Q: An arginine projects from a helix of the target, an actinomycete transcriptional regulator, at a site that continues onto a neighboring strand. The target sequence is: MRRAGVLTFLVDISPAALGFRSEARLWMSVRPSRLTAVASAMARHPEVSLVAQTTGPTNLLAAVNCRSSLDLARYLTERIASLDAIHTLETAPVLRTVKRAGSLLPLGR

The starting nanobody, numbered sequentially, is: QVQLVESGGGLVQAGGSLRLSCAASGAISDILSFTWFRQAPGKEREFVAAVIIKNTLRTYLPSVKGRFTISRDNAKNTVYLQMSSLKPEDTAVYYCGGFGKSPGDDPSDYVYWGQGTQVTVSS

In silico complex, binder last:
């Protein structure tokens, strides 16, 4: 006879609950000599919650949170346009977040 | 101000191709990027592609990357969306957008839209 139960609570606040309804990942290839400078510039953008230098065919990843898809296009127009040395850019809107570190109350949308 | 007129939409079989055009006129120098958005019935308008004029970057929705190409003809002030390998899920009204810089939060302050062109992909 055995029985054990473990309750674990993780808290997570979705970007939509904070007014951000358009999340996107930007996958970039940046000229290596400019990579750190571009990453630092992007880190200062209020729309950006993550900037990571990576290996592979793209070497910079950013997480962008905007209020709408229009605001995402505006971010690209106003902020990314100011950055030279970006050779390629893939803009991947997030369709659905399946997991985020933290606890989820009925906010798992 | 700026006027955008889309054309080139229509009915096409899956696997087919279409080329959308967006003719721009007026105060075109105020435009910093051109975009394509699309809206299927019952869905929100979604980003498809953009070209940023200053640094000539082009970017795409992942589901259309490799199938769609955005391009510009500066002499004609026309932006194109070449669509190939079309799928039924590409069915939507396609809108050309011209984005300028503006301090306002109202879309009418920073984006100009065309009237839209219908693309229908039959299976």
């Amino acid at each position: 006879m055995r029985r054990a139960g473990v309750l674990t609570f993780l808290v997570d606040i979705s970007p939509a609950a904070l007014g951000f309804r358009s999340e996107a990942r930007l996958w970039m290839s940046v000229r290596p000599s400019r990579l750190t400078a571009v990453a630092s510039a992007m880190a200062r953008h209020p729309e950006v919650s993550l900037v990571a230098q990576t290996t592979g065919p793209t070497n910079l990843l950013a997480a962008v949170n905007c209020r709408s898809s229009l605001d995402l296009a505006r971010y690209l127009t106003e902020r990314i346009a100011s950055l030279d040395a970006i050779h390629t850019l893939e803009t991947a809107p997030v369709l659905r977040t399946v997991k985020r570190a933290g606890s989820l109350l009925p906010l798992g949308r | 101000q700026v006027q955008l007129v889309e054309s080139g939409g229509g009915l096409v079989q899956a696997g087919g191709s279409l080329r959308l055009s967006c003719a721009a006129s007026g105060a075109i120098s105020d435009i910093l990027s051109f975009t394509w958005f699309r809206q299927a019935p019952g869905k929100e308008r979604e980003f498809v592609a953009a070209v940023i004029i200053k640094n000539t970057l082009r970017t795409y929705l992942p589901s259309v990357k490799g199938r769609f190409t955005i391009s510009r003809d500066n002499a004609k002030n026309t932006v194109y969306l070449q669509m190939s390998s079309l799928k039924p899920e590409d069915t939507a009204v396609y809108y050309c957008g011209g984005f300028g810089k503006s301090p306002g939060d109202d879309p009418s302050d920073y984006v100009y839209w065309g009237q839209g062109t219908q693309v229908t992909v039959s299976s």

How do they meet?

A: The structures here are models, so every effect on binding is a prediction. That arginine, Arg74, forms a salt bridge with the binder's Asp105. Binder Phe37, Phe99 and Trp113 cover the helix, while CDR2 reaches the strand around target Leu89. This design is the first baseline.

Q: What does I28T/L32K/F34V/N55R do to the binder?

A: It gives a predicted loss. Arg55 hydrogen-bonds to more target backbone than asparagine did, but Lys32 gives up most of leucine's packing on target Thr77, and CDR3 loses its backbone bonds to Arg74. Positions 28 and 34 make no lasting contact.

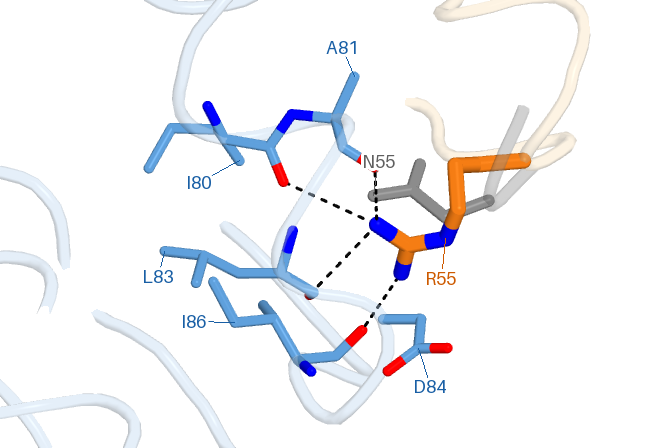
N55R near target Ile80, Ala81, Leu83, Asp84 and Ile86, with the old side chain gray, the new orange and the target blue. Each close-up shows one of several predicted models, with close polar atoms joined by dashes; the description keeps to bonds found in a majority of the models.

Q: And G100K/Y110E?

A: The pair is expected to hurt. Binder Tyr110 hydrogen-bonded to target Asp71 and lay against Arg74. Glutamate only grazes that arginine despite its complementary charge, and Lys100 finds no partner.

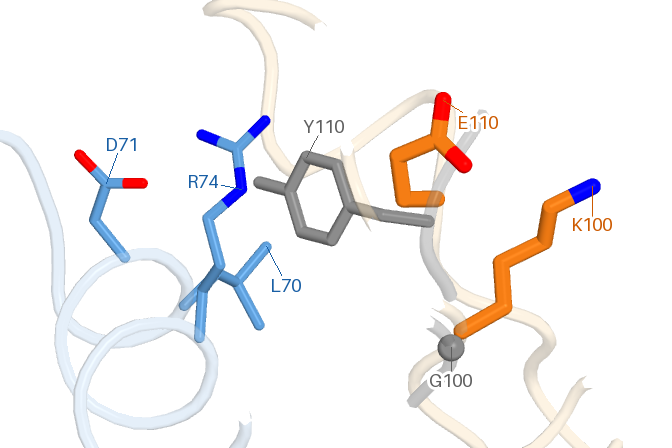
Y110E and G100K beside target Leu70, Asp71 and Arg74.

Q: What about K54V/F99D?

A: A large predicted loss, with no reliable pose. Binder Lys54 only brushed the target, whereas Phe99 covered target Ala73, Arg74 and Thr77. A small charged group probably cannot replace that broad ring.

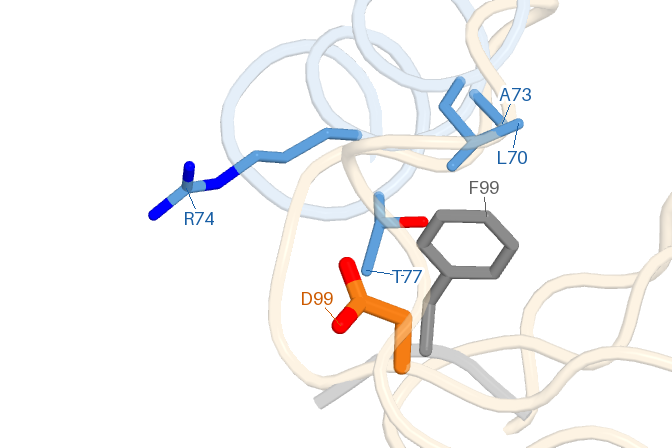
F99D overlaid on the baseline pose, with target Ala73, Arg74 and Thr77.

Q: How does R58K/S102E/G104S/D105E fare?

A: The calculation strongly disfavors it and cannot place it confidently. Binder Arg58 was peripheral, but the other edited residues all held target Arg74, through backbone bonds or the salt bridge. Extra negative charge does not guarantee a fit there.

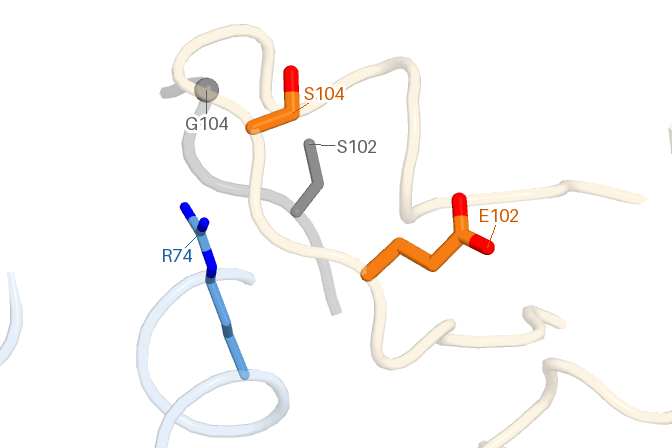
S102E and G104S overlaid on the baseline pose, near target Arg74.

Q: And K54W/D105E?

A: It is far inferior by the score, with no dependable pose. Glutamate keeps the charge but lengthens the side chain bridging to target Arg74, while tryptophan adds bulk near target Ala81. Either could be responsible.

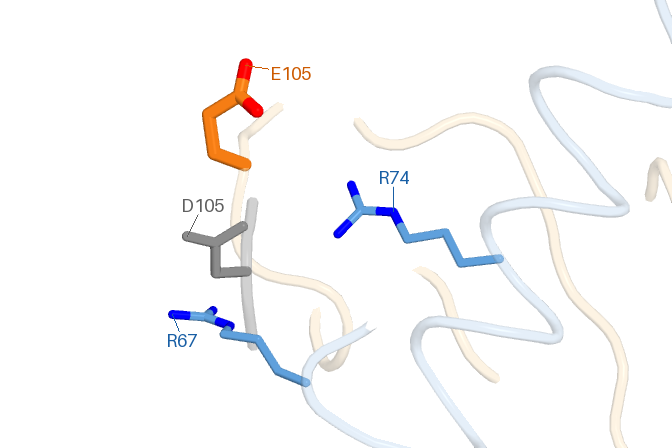
D105E overlaid on the baseline pose, with target Arg67 and Arg74.

Q: What happens with K54I/N55F?

A: It is expected to hurt badly, and its placement is uncertain. Binder Asn55 hydrogen-bonded to the backbone of target Ile80 and Leu83, which a phenylalanine side chain cannot do. The loss of Lys54 may also matter.

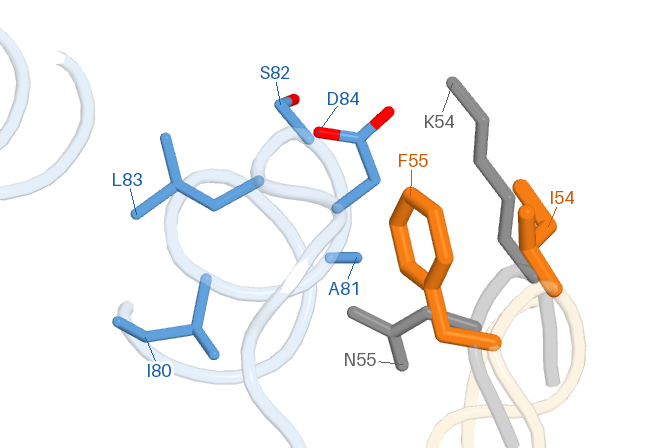
N55F and K54I overlaid on the baseline pose, along target Ile80 through Asp84.

Q: What about L32Y/Y110W?

A: The predicted loss is large. Tyr32 extends its packing from target Thr77 to Glu78, and Trp110 covers target Leu70 and Arg74. However, the hydrogen bond to target Asp71 disappears, as does binder Asn55's bond to Ile80. Larger rings may cost polar contacts here.

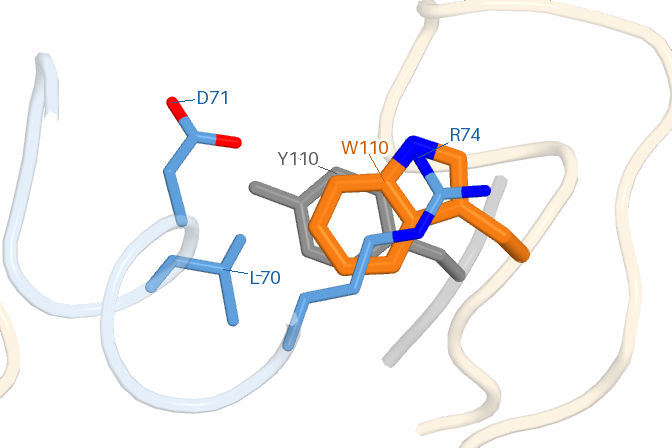
Y110W beside target Leu70, Asp71 and Arg74.

Q: And R58I/T59S?

A: The calculation disfavors it. Ser59 retains threonine's hydrogen bonds to target Leu89 and Thr91 but stops packing on Thr91, plausibly for lack of the methyl group. Position 58 stays marginal.

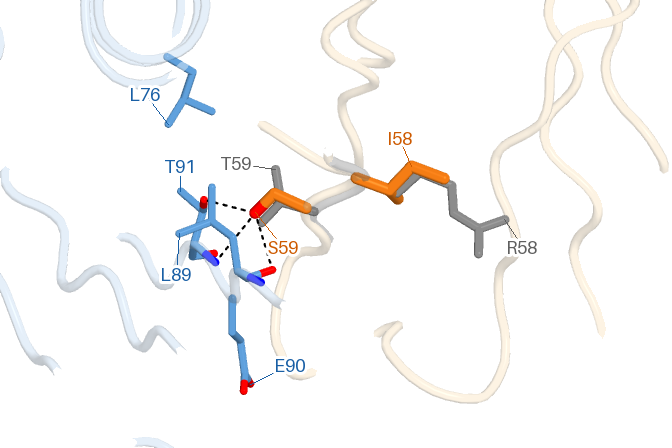
T59S and R58I near target Leu89, Glu90 and Thr91.

Q: How about L32Y/T59Y/G104Y/D105Y?

A: This variant is far inferior by the score, and no trustworthy pose emerges. The tyrosines replace a salt-bridge partner and a flexible glycine at target Arg74, and may crowd the strand where binder Thr59 sat.

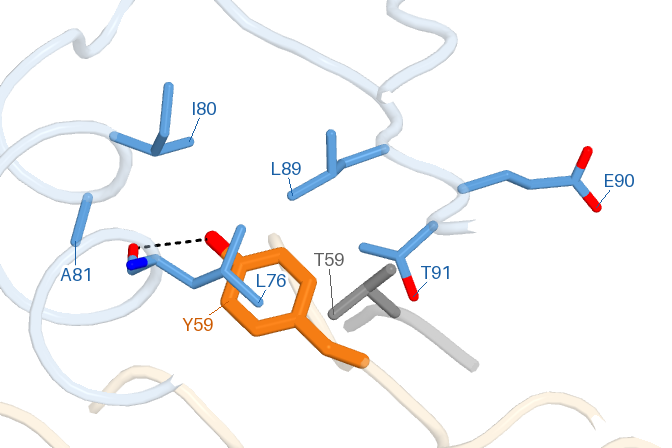
T59Y with target Leu76, Ile80, Leu89 and Thr91.

Q: And K54W/T59Y/F99V/Y110Q?

A: A large loss is predicted, without a settled pose. The binder surrenders the rings of Phe99 and Tyr110 on the helix, along with its compact hydroxyl at the strand. These costs cannot be separated.

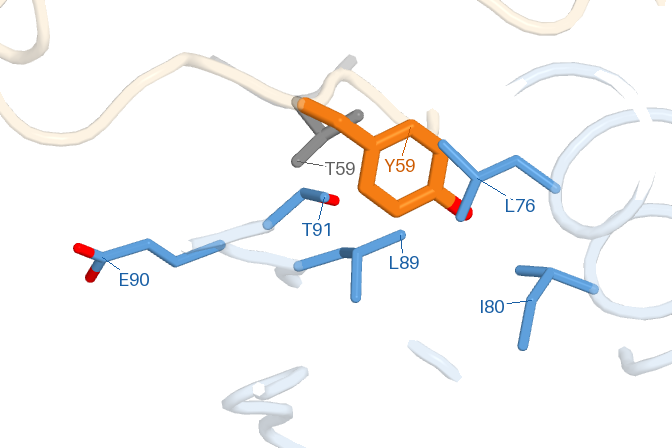
T59Y overlaid on the baseline pose, near target Leu89 and Thr91.

Q: What does S33D/L57I/T59F/F99V do?

A: It is strongly disfavored by the calculation, which finds no convincing pose. Binder Ser33 hydrogen-bonded to target Thr77, and Leu57 lay along target Ile86 through Leu89. Both change, while position 59 loses its hydroxyl and 99 its ring.

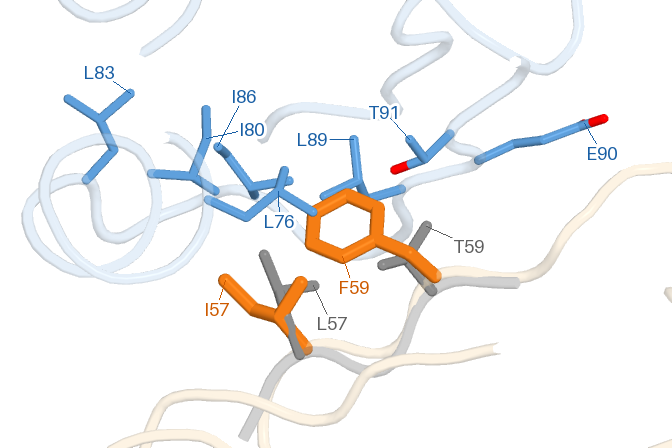
T59F and L57I overlaid on the baseline pose, near target Ile86, Leu89 and Thr91.

Q: What about R58T/K101P/S102P/G104D?

A: It is expected to hurt. Pro102 packs on target Glu78, but positions 102 and 104 both lose their backbone bonds to Arg74, and binder Pro107 leaves target Leu70. The prolines may reshape CDR3. Thr58 remains peripheral.

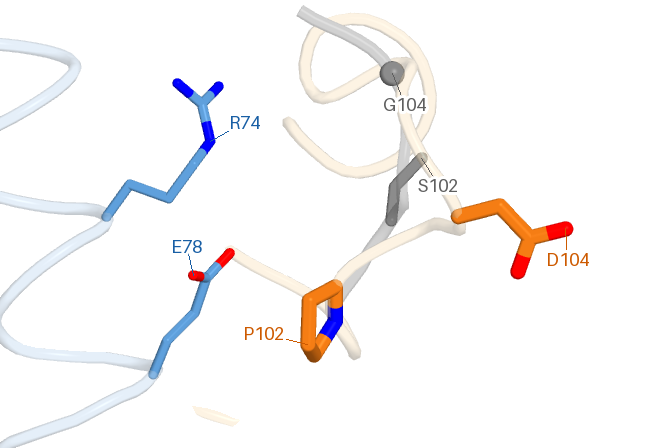
S102P and G104D near target Arg74 and Glu78.

Q: And S33R/G104P?

A: A large predicted loss, with the pose unresolved. Arginine may be too long for binder Ser33's place against target Thr77, and proline restricts the backbone where Gly104 bonded to target Arg74.

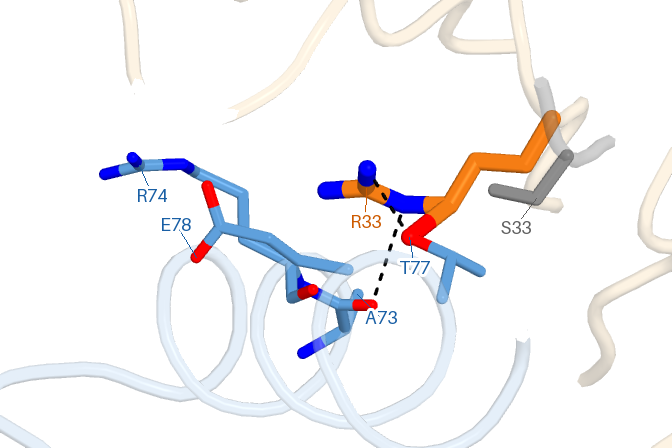
S33R overlaid on the baseline pose, with target Ala73, Arg74, Thr77 and Glu78.

Q: How does I52F/R58T fare?

A: It brings a predicted gain and becomes the baseline. Phe52 keeps isoleucine's contacts with target Leu76 and Ala81, trading Ile80 for Thr77. Thr58 still only skims target Leu89, so the ring's fit against the helix is the likelier cause, though neither edit appears alone.

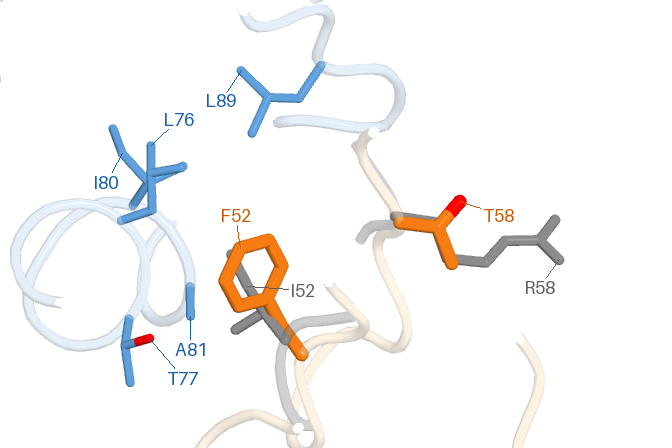
I52F and R58T with target Leu76, Thr77, Ala81 and Leu89.

Q: On that baseline, what does L32K/N55R/S108R/D109L do?

A: It is superior by the score and is carried forward as the baseline. Binder positions 108 and 109 previously had no steady contact. Arg108 now forms a salt bridge with target Asp71 and packs on Arg74 despite their like charges. Leu109 packs on target Thr77 and Glu78 and makes backbone hydrogen bonds with Arg74 and Glu78, while those from binder Ser102 and Gly104 disappear.

Arg55 extends asparagine's hold on the target's Ala81 backbone to Leu83 and Ile86, and Lys32 again loosens from Thr77. Since L32K and N55R also appeared in a losing variant, the new CDR3 contacts may be the difference, although the baseline differs too.

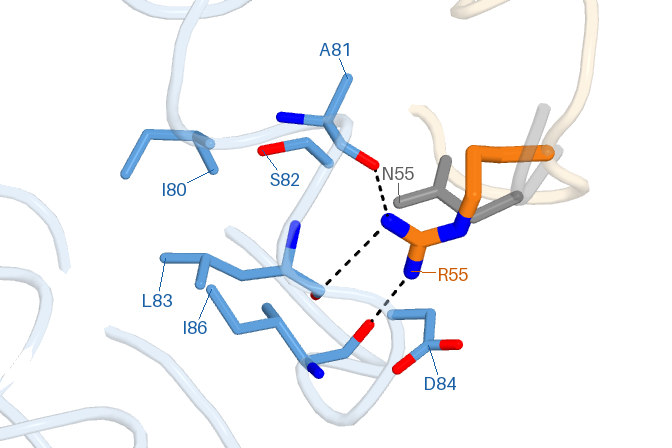
N55R beside target Ala81, Leu83, Asp84 and Ile86.

Q: What about S29D/G104D?

A: The calculation is essentially indifferent, so the baseline stays. Neither position holds the target before or after, Gly104 having already let go of target Arg74.

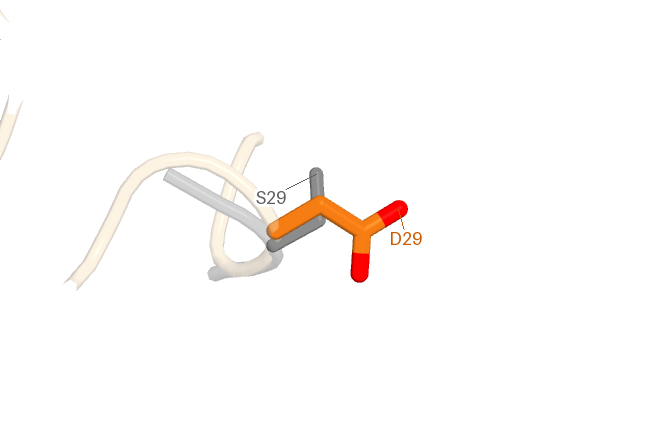
S29D, with no target residue close enough to draw.

Q: And K32A/T58P/K101R/R108S?

A: It is inferior by the score. Ser108 loses the salt bridge to target Asp71 and the packing on Arg74. The other edited positions have little or no contact, which points to Arg108 without isolating it.

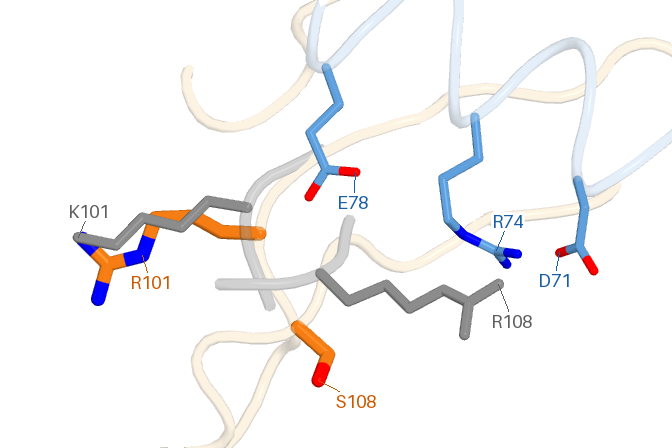
R108S and K101R near target Asp71, Arg74 and Glu78.

Q: How about R55E/T58G/T59H/R108S?

A: It is expected to hurt severely, and no pose is credible. Glutamate cannot donate binder Arg55's hydrogen bonds to the target backbone and brings like charge toward target Asp84. Histidine enlarges position 59, and the Asp71 partner is removed again.

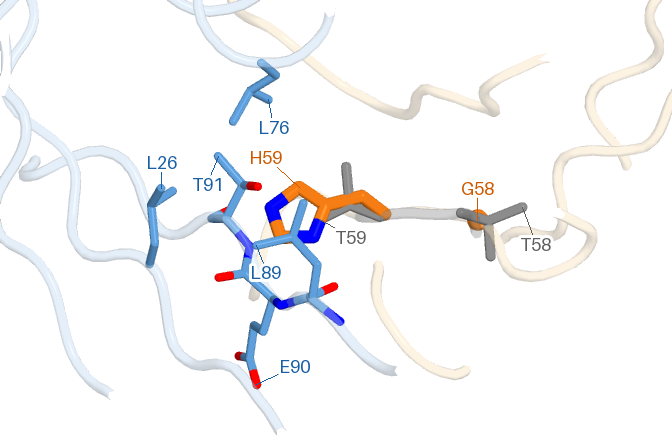
T59H and T58G overlaid on the baseline pose, near target Leu76, Leu89 and Thr91.

Q: What does D30G/K101P do?

A: No real change is predicted, and the baseline stands. Both positions lack steady target contacts, with either the old residues or the new.

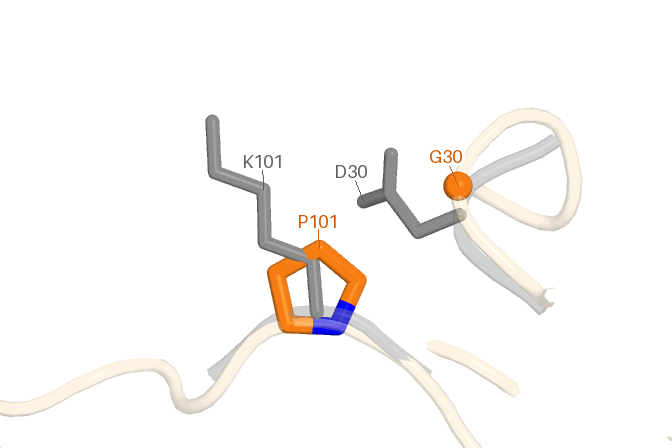
D30G and K101P, with no target residue close enough to draw.

Q: Which design ranks best overall?

A: The one carrying L32K/I52F/N55R/R58T/S108R/D109L, favored over the start and with a confidently modeled interface. Its sequence is: QVQLVESGGGLVQAGGSLRLSCAASGAISDIKSFTWFRQAPGKEREFVAAVFIKRTLTTYLPSVKGRFTISRDNAKNTVYLQMSSLKPEDTAVYYCGGFGKSPGDDPRLYVYWGQGTQVTVSS

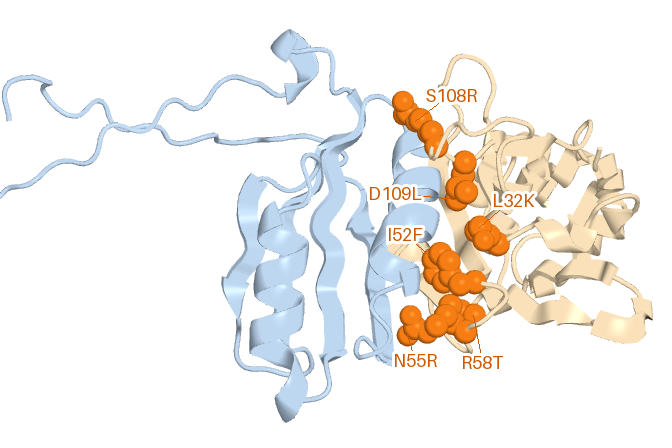
The final complex, target pale blue and binder pale orange, with side chains that differ from the start as orange spheres.

Q: What does this target want from a binder?

A: The predictions favor nonpolar cover for the target helix from Leu70 to Ala81, supplied by binder Phe37, Phe52, Phe99, Leu109 and Trp113. They favor polar partners around it: binder Ser33 for target Thr77, Arg108 for Asp71, and a hydrogen-bond donor at 55 for the backbone at the helix's end. Along the target strand, binder Leu57 packs, Thr59 offers a compact hydroxyl with a methyl group, and Lys65 pairs with Glu90.

The predictions argue against rings at binder position 59, shrinking Phe99, and stripping CDR3's contacts with target Asp71 and Arg74 without replacing them. Variants that replace binder Lys54 also fare poorly, despite its slight contact. Because the edits come in groups, each single-position preference remains an inference.